The starting design was a 122-residue nanobody (VHH) modelled against a CBS domain-containing protein from Gammaproteobacteria.

Target sequence: MSKGTIKTVKDVMNQNFCRVDGLLTVEDAVTLMQRSNARVLIVNKRDEQDEYGILLLSDIAKKVLAKNLSPERVNIYEIMSKPALCIRSQMQIRFCARLFNKFGLAVAPVVDKEDDIIGVINYDDLVLSGLPNL

Starting nanobody: EVQLVESGGGLVQPGRSLTLSCAASGFTIINSSMGWYRQAPGKQRELVALINLLRTEYADSVKGRFTISRDNAKNSIYLQMNSLRPEDTALYYCAKLREIVFSFDSAKPDYWGQGTQVTVSS

All structures and outcomes described here were computed, not measured by experiment. Residues are numbered sequentially along each chain, not by an antibody scheme.

All three binding loops of the nanobody reached the target. In CDR1, Asn31 lay against target Cys18 and hydrogen-bonded to Asn37. CDR2 covered a target helix, with Leu53 and Leu54 resting on the stretch from Asp28 to Ser36 and Arg55 forming a salt bridge with Asp28. CDR3 followed a target strand, where Ile100 paired backbone to backbone with Arg19 and leaned on Val20. Nearby, binder Arg98 and Glu99 hydrogen-bonded to target Asn44, and binder Phe102 sat on Leu23 and Leu24 of a target loop.

Predicted affinity for the target after I100L was reduced. Isoleucine had held CDR3 against target Arg19 and Val20, whereas the leucine variant could not be placed reliably. The two side chains differ only in where they branch, so shape may have mattered, but there were no dependable contacts to confirm it.

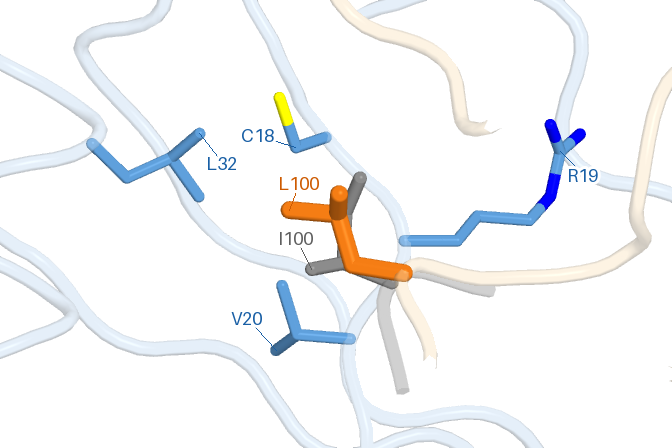
The I100L substitution, with the old side chain in gray, the new one in orange, and target Cys18, Arg19, Val20 and Leu32 in blue. Only one of the repeated predictions is pictured each time, with dashes for its possible hydrogen bonds; the description keeps to bonds found in a majority of the models.

The status of R55Y was a gain in predicted affinity, and this variant became the parent sequence, the design on which further substitutions were made. The salt bridge to target Asp28 disappeared, and tyrosine found no lasting partner, although binder Ile30 now touched target Ser36. These contacts did not readily explain the gain, but they showed that a modelled salt bridge can be dispensable.

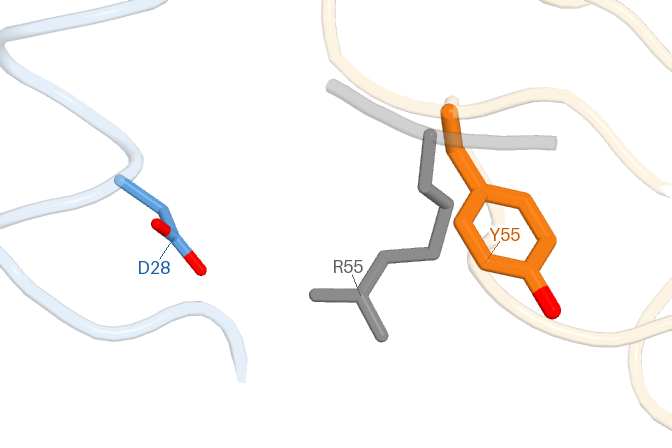
R55Y is shown with target Asp28.

On the matter of N31T, predicted binding suffered. In the parent sequence, Asn31 hydrogen-bonded to target Asn37 and to the backbone of Gln15 and Phe17, while lying against Phe17 and Cys18. Threonine kept only the contact with Cys18. An asparagine amide can donate and accept several hydrogen bonds at once, and the shorter reach of threonine's hydroxyl probably could not reproduce that network.

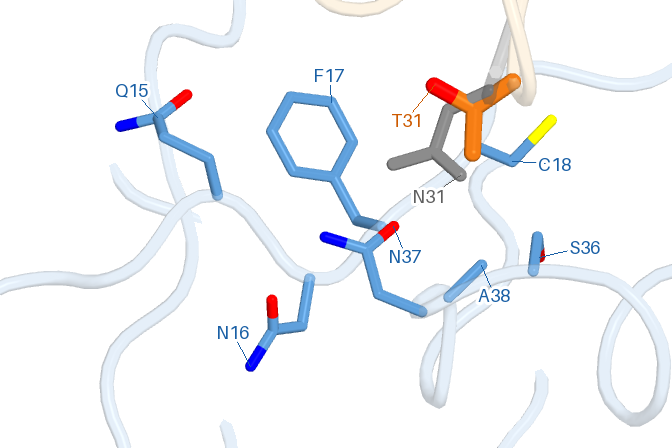
N31T is shown among target Gln15, Phe17, Cys18 and Asn37.

Bearing the I100K substitution, the binder was predicted to bind far less strongly. Ile100 had nestled against target Val20 and Leu32 beside its backbone bond to Arg19, and with lysine no trustworthy bound arrangement emerged. A likely reason was the cost of taking a charged group out of water and placing it among hydrophobic side chains.

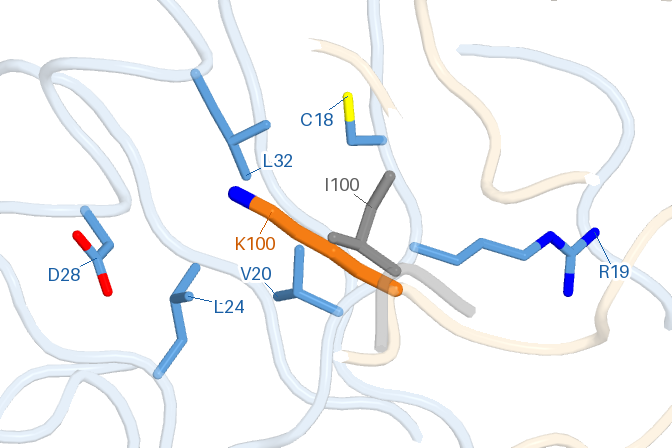
I100K is laid onto the parent's pose, near target Arg19, Val20 and Leu32.

If L53P was made, the binder was expected to bind far better, and the substitution was carried forward. Leucine had touched target Leu32, Arg35 and Ser36. Proline kept the first two and made a backbone hydrogen bond to Arg35. Binder Asn31 also shifted, exchanging its bonds to the target's Phe17 backbone and Asn37 side chain for packing against Asn37 and a bond to its backbone. Because proline's ring restricts the main chain, it may have held CDR2 in a shape suited to the helix while still offering a nonpolar surface.

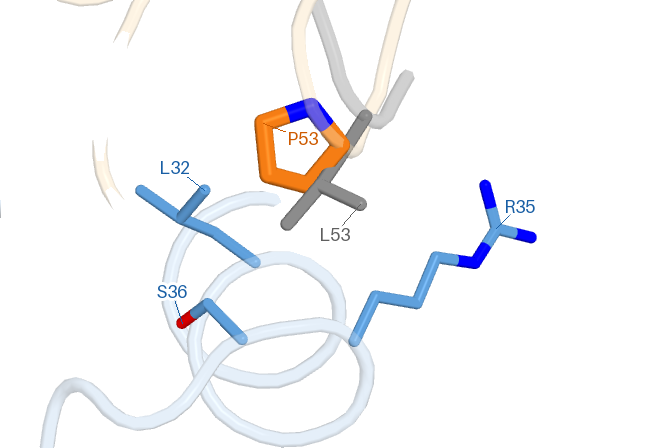
L53P is shown beside target Leu32, Arg35 and Ser36.

Computed affinity after P53D was sharply reduced. Aspartate preserved the backbone bond and the contact with target Arg35 but lost Leu32, which both leucine and proline had reached. An acid near an arginine might look attractive, yet no salt bridge formed. The variant probably paid for giving up both nonpolar contact and the stiffness of the ring.

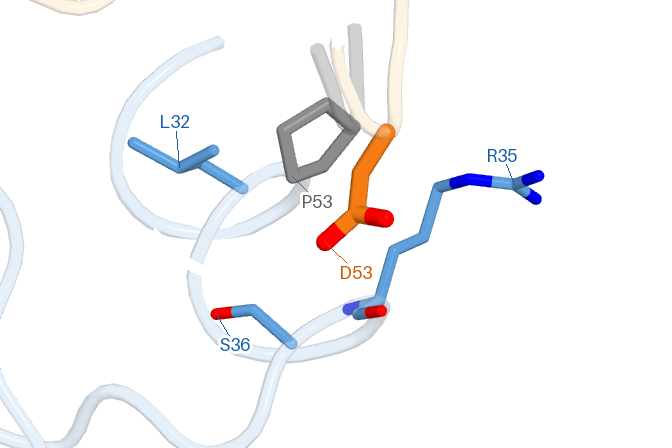
P53D is shown beside target Leu32, Arg35 and Ser36.

For D110L, the predicted status was affinity about level with the parent sequence, so aspartate stayed. Neither side chain at this CDR3 position engaged the target consistently. Elsewhere, binder Arg98 approached the similarly charged target Arg19, and binder Glu99 slipped off Val20, with little net effect.

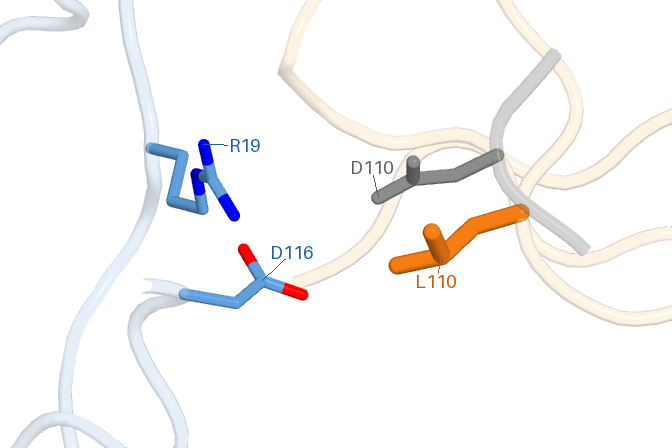
D110L is shown with target Arg19 and Asp116.

As for L54Y, modelled binding suffered. Tyrosine maintained leucine's contacts with target Thr31 and Leu32, added a hydrogen bond to the backbone of Asp28, and bonded to Arg35 through its own backbone. Binder Arg98 again drew near target Arg19, but that had been tolerated with D110L. The contacts therefore left the loss unexplained, though the bulky ring may have fitted the helix less comfortably. Extra hydrogen bonds need not help, since each replaces a bond to water.

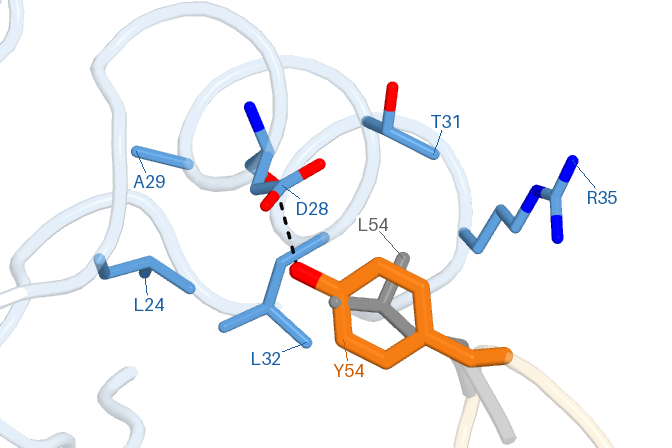
L54Y is shown against target Asp28, Thr31, Leu32 and Arg35.

Carrying I100E, the binder was predicted to hold the target much less strongly. Glutamate retained the backbone pairing with target Arg19 and the contact with Cys18, and even added a hydrogen bond to the Arg19 backbone. However, it lost Val20 and Leu32, and neighbouring binder residues Glu99 and Phe102 let go of Val20 and Leu24, respectively. Together with the lysine variant, this suggested that the hydrophobic patch was a poor home for a charge of either sign.

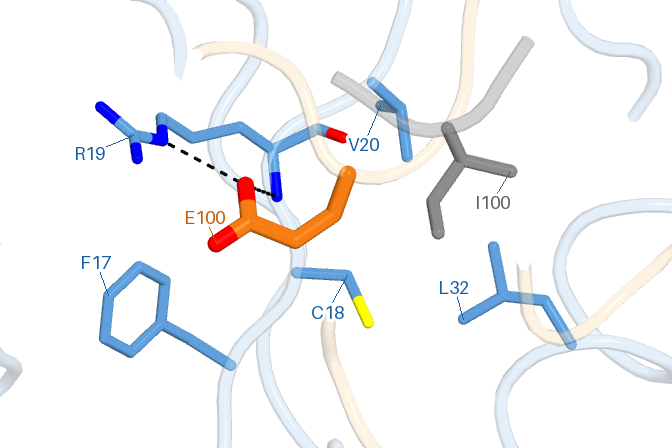
I100E is shown with target Cys18, Arg19, Val20 and Leu32.

If N31D was made, the binder was expected to bind far worse. Asn31 in this parent hydrogen-bonded to the target backbone at Gln15, Asn37 and Ala38. Aspartate kept the latter two bonds and the packing on Cys18 and Asn37 but lost Gln15, while binder Ile30 came away from Asn37. Aspartate has nearly the shape of asparagine, but its charged side chain cannot donate a hydrogen bond to a backbone carbonyl. The missing donor and the cost of burying a charge were plausible causes.

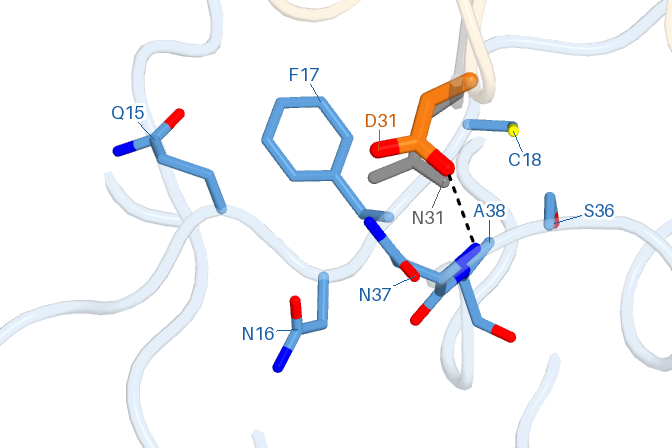
N31D is shown among target Gln15, Cys18, Asn37 and Ala38.

Predicted affinity after D110E was essentially unchanged, and the substitution was not kept. The longer glutamate reached target Arg19 and formed a salt bridge where aspartate had made no stable contact. Binder Arg98 also came close to that arginine. The new pair may have been worth little because it was exposed to water, as is common at the edge of an interface.

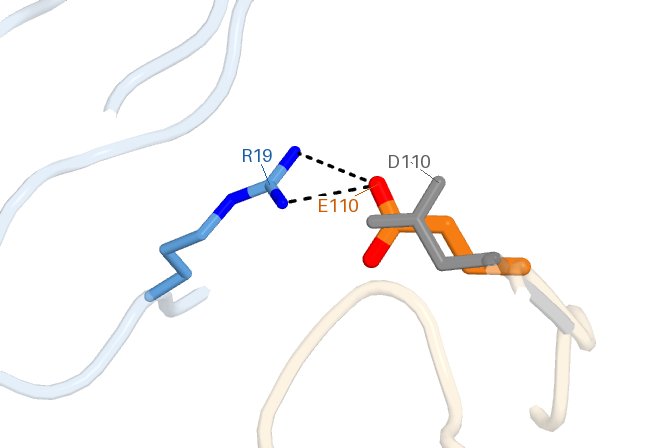
D110E is shown with target Arg19.

The status of L54G was diminished predicted affinity relative to the parent sequence. Without a side chain, the position lost target Thr31 and Leu32 and only grazed Arg35. A new contact between binder Pro53 and target Ser36 did not make up for it. Since tyrosine had also fallen short, this part of the helix seemed to prefer a medium-sized aliphatic group.

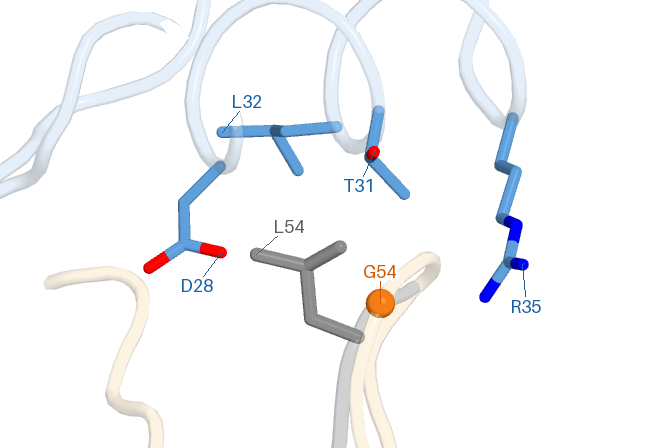
L54G is shown against target Asp28, Thr31, Leu32 and Arg35.

In the case of I30M, computed binding was largely unaffected, and isoleucine remained. Methionine rested on target Ser36 and Asn37 just as isoleucine had. Next door, binder Asn31 regained hydrogen bonds to target Asn37 and the Phe17 backbone while losing its packing on Asn37. Either nonpolar side chain apparently served to cover this stretch of loop.

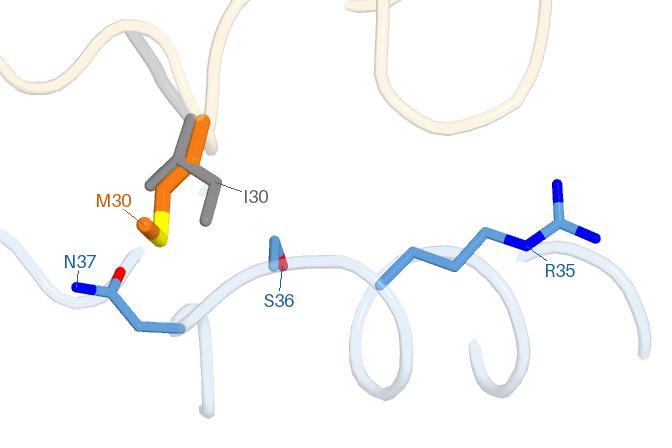
I30M is shown beside target Arg35, Ser36 and Asn37.

Bearing N31S, the binder was modelled as binding far less strongly. The hydrogen bonds to the target backbone at Gln15, Asn37 and Ala38 all vanished, and serine merely brushed the surrounding residues. It was presumably too short to span the two target segments that asparagine had joined. Threonine, aspartate and serine had all lost the bond to Gln15, which pointed to a need for both the reach and the donor of the amide.

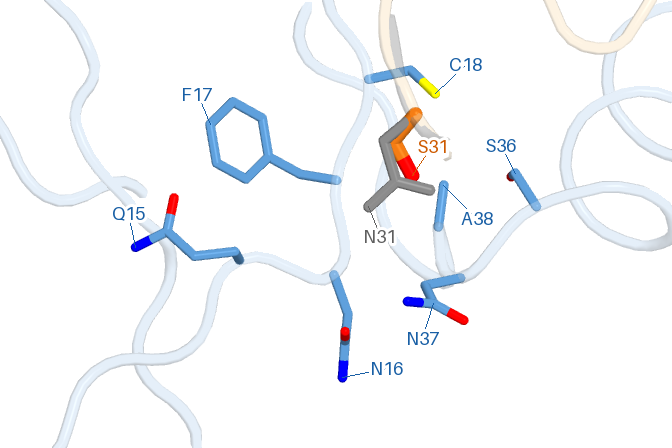
N31S is shown among target Gln15, Phe17, Cys18, Asn37 and Ala38.

If F102R was made, the binder was expected to bind better, and this variant became the parent sequence. Phenylalanine had lain against target Leu24 and Asp28. Arginine instead formed a salt bridge with Asp28 and a hydrogen bond to the backbone of Leu23. In CDR2, Pro53 gained contact with target Ser36, and Leu54 with Asp28 and Arg35, although binder Ile100 lost Val20. Arginine's positive, hydrogen-donating tip probably complemented the acid and the nearby backbone better than an aromatic ring did. Asp28 was the same residue that binder Arg55 had once paired with, so the value of a salt bridge seemed to depend on where it came from.

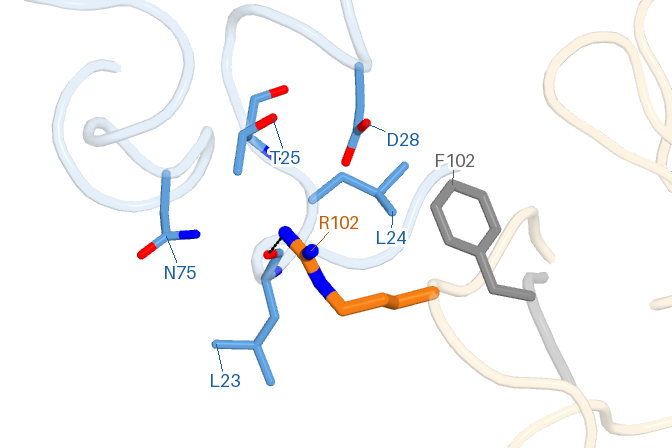
F102R is shown with target Leu23, Leu24, Thr25, Asp28 and Asn75.

Predicted affinity after I100F was reduced. Phenylalanine preserved the backbone bonds to target Arg19 and Asp21 and the contacts with Cys18 and Leu32, and it also reached Val20. Binder Arg102 gained packing too, but Pro53 lost target Ser36, and Leu54 lost its backbone bond to Arg35. The larger ring may have nudged CDR2 away from its seat on the helix. As with leucine, being hydrophobic did not appear to be enough.

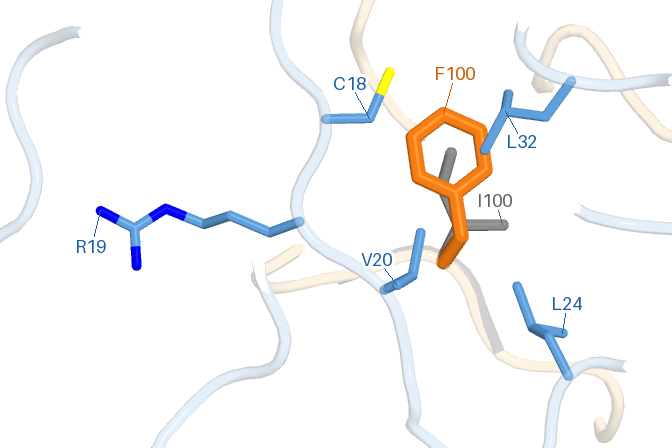
I100F is shown with target Cys18, Arg19, Val20, Leu24 and Leu32.

The best-ranked design in the series carried R55Y, L53P and F102R. It was predicted to bind far better than the starting nanobody, and its interface was modelled with confidence.

Final sequence: EVQLVESGGGLVQPGRSLTLSCAASGFTIINSSMGWYRQAPGKQRELVALINPLYTEYADSVKGRFTISRDNAKNSIYLQMNSLRPEDTALYYCAKLREIVRSFDSAKPDYWGQGTQVTVSS

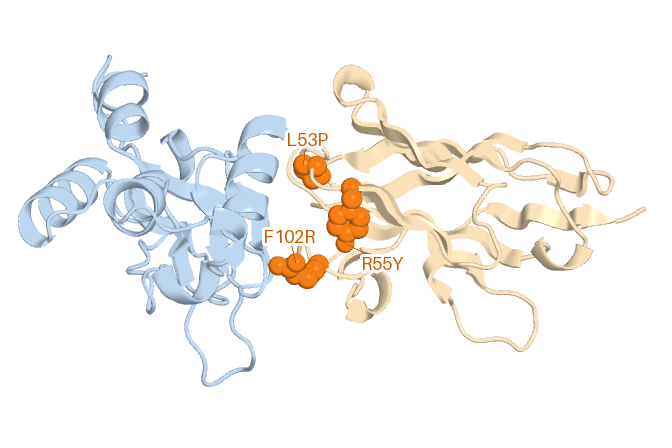
The whole final complex, with the target in pale blue, the binder in pale orange, and the side chains changed by L53P, R55Y and F102R as orange spheres.

Taken together, the predictions favored a binder that covered the hydrophobic surface around target Leu32 with closely fitting side chains and placed polar groups on either side. Binder positions 53, 54 and 100 shared that surface. Proline did best at 53, leucine at 54, and isoleucine at 100, where the backbone also paired with the target strand. On one flank, the predictions favored asparagine at binder position 31 to bond with the target backbone. On the other, they favored arginine at 102 to meet target Asp28 and the backbone of Leu23. Tyrosine was preferred to arginine at 55 despite making no lasting contact, while positions 30 and 110 tolerated the substitutions tried.

The changes to avoid, by these predictions, were above all a charge at binder position 100, an acid at 31 or 53, and serine at 31. Threonine at 31, a much larger or smaller residue at 54, and leucine or phenylalanine at 100 were also disfavored.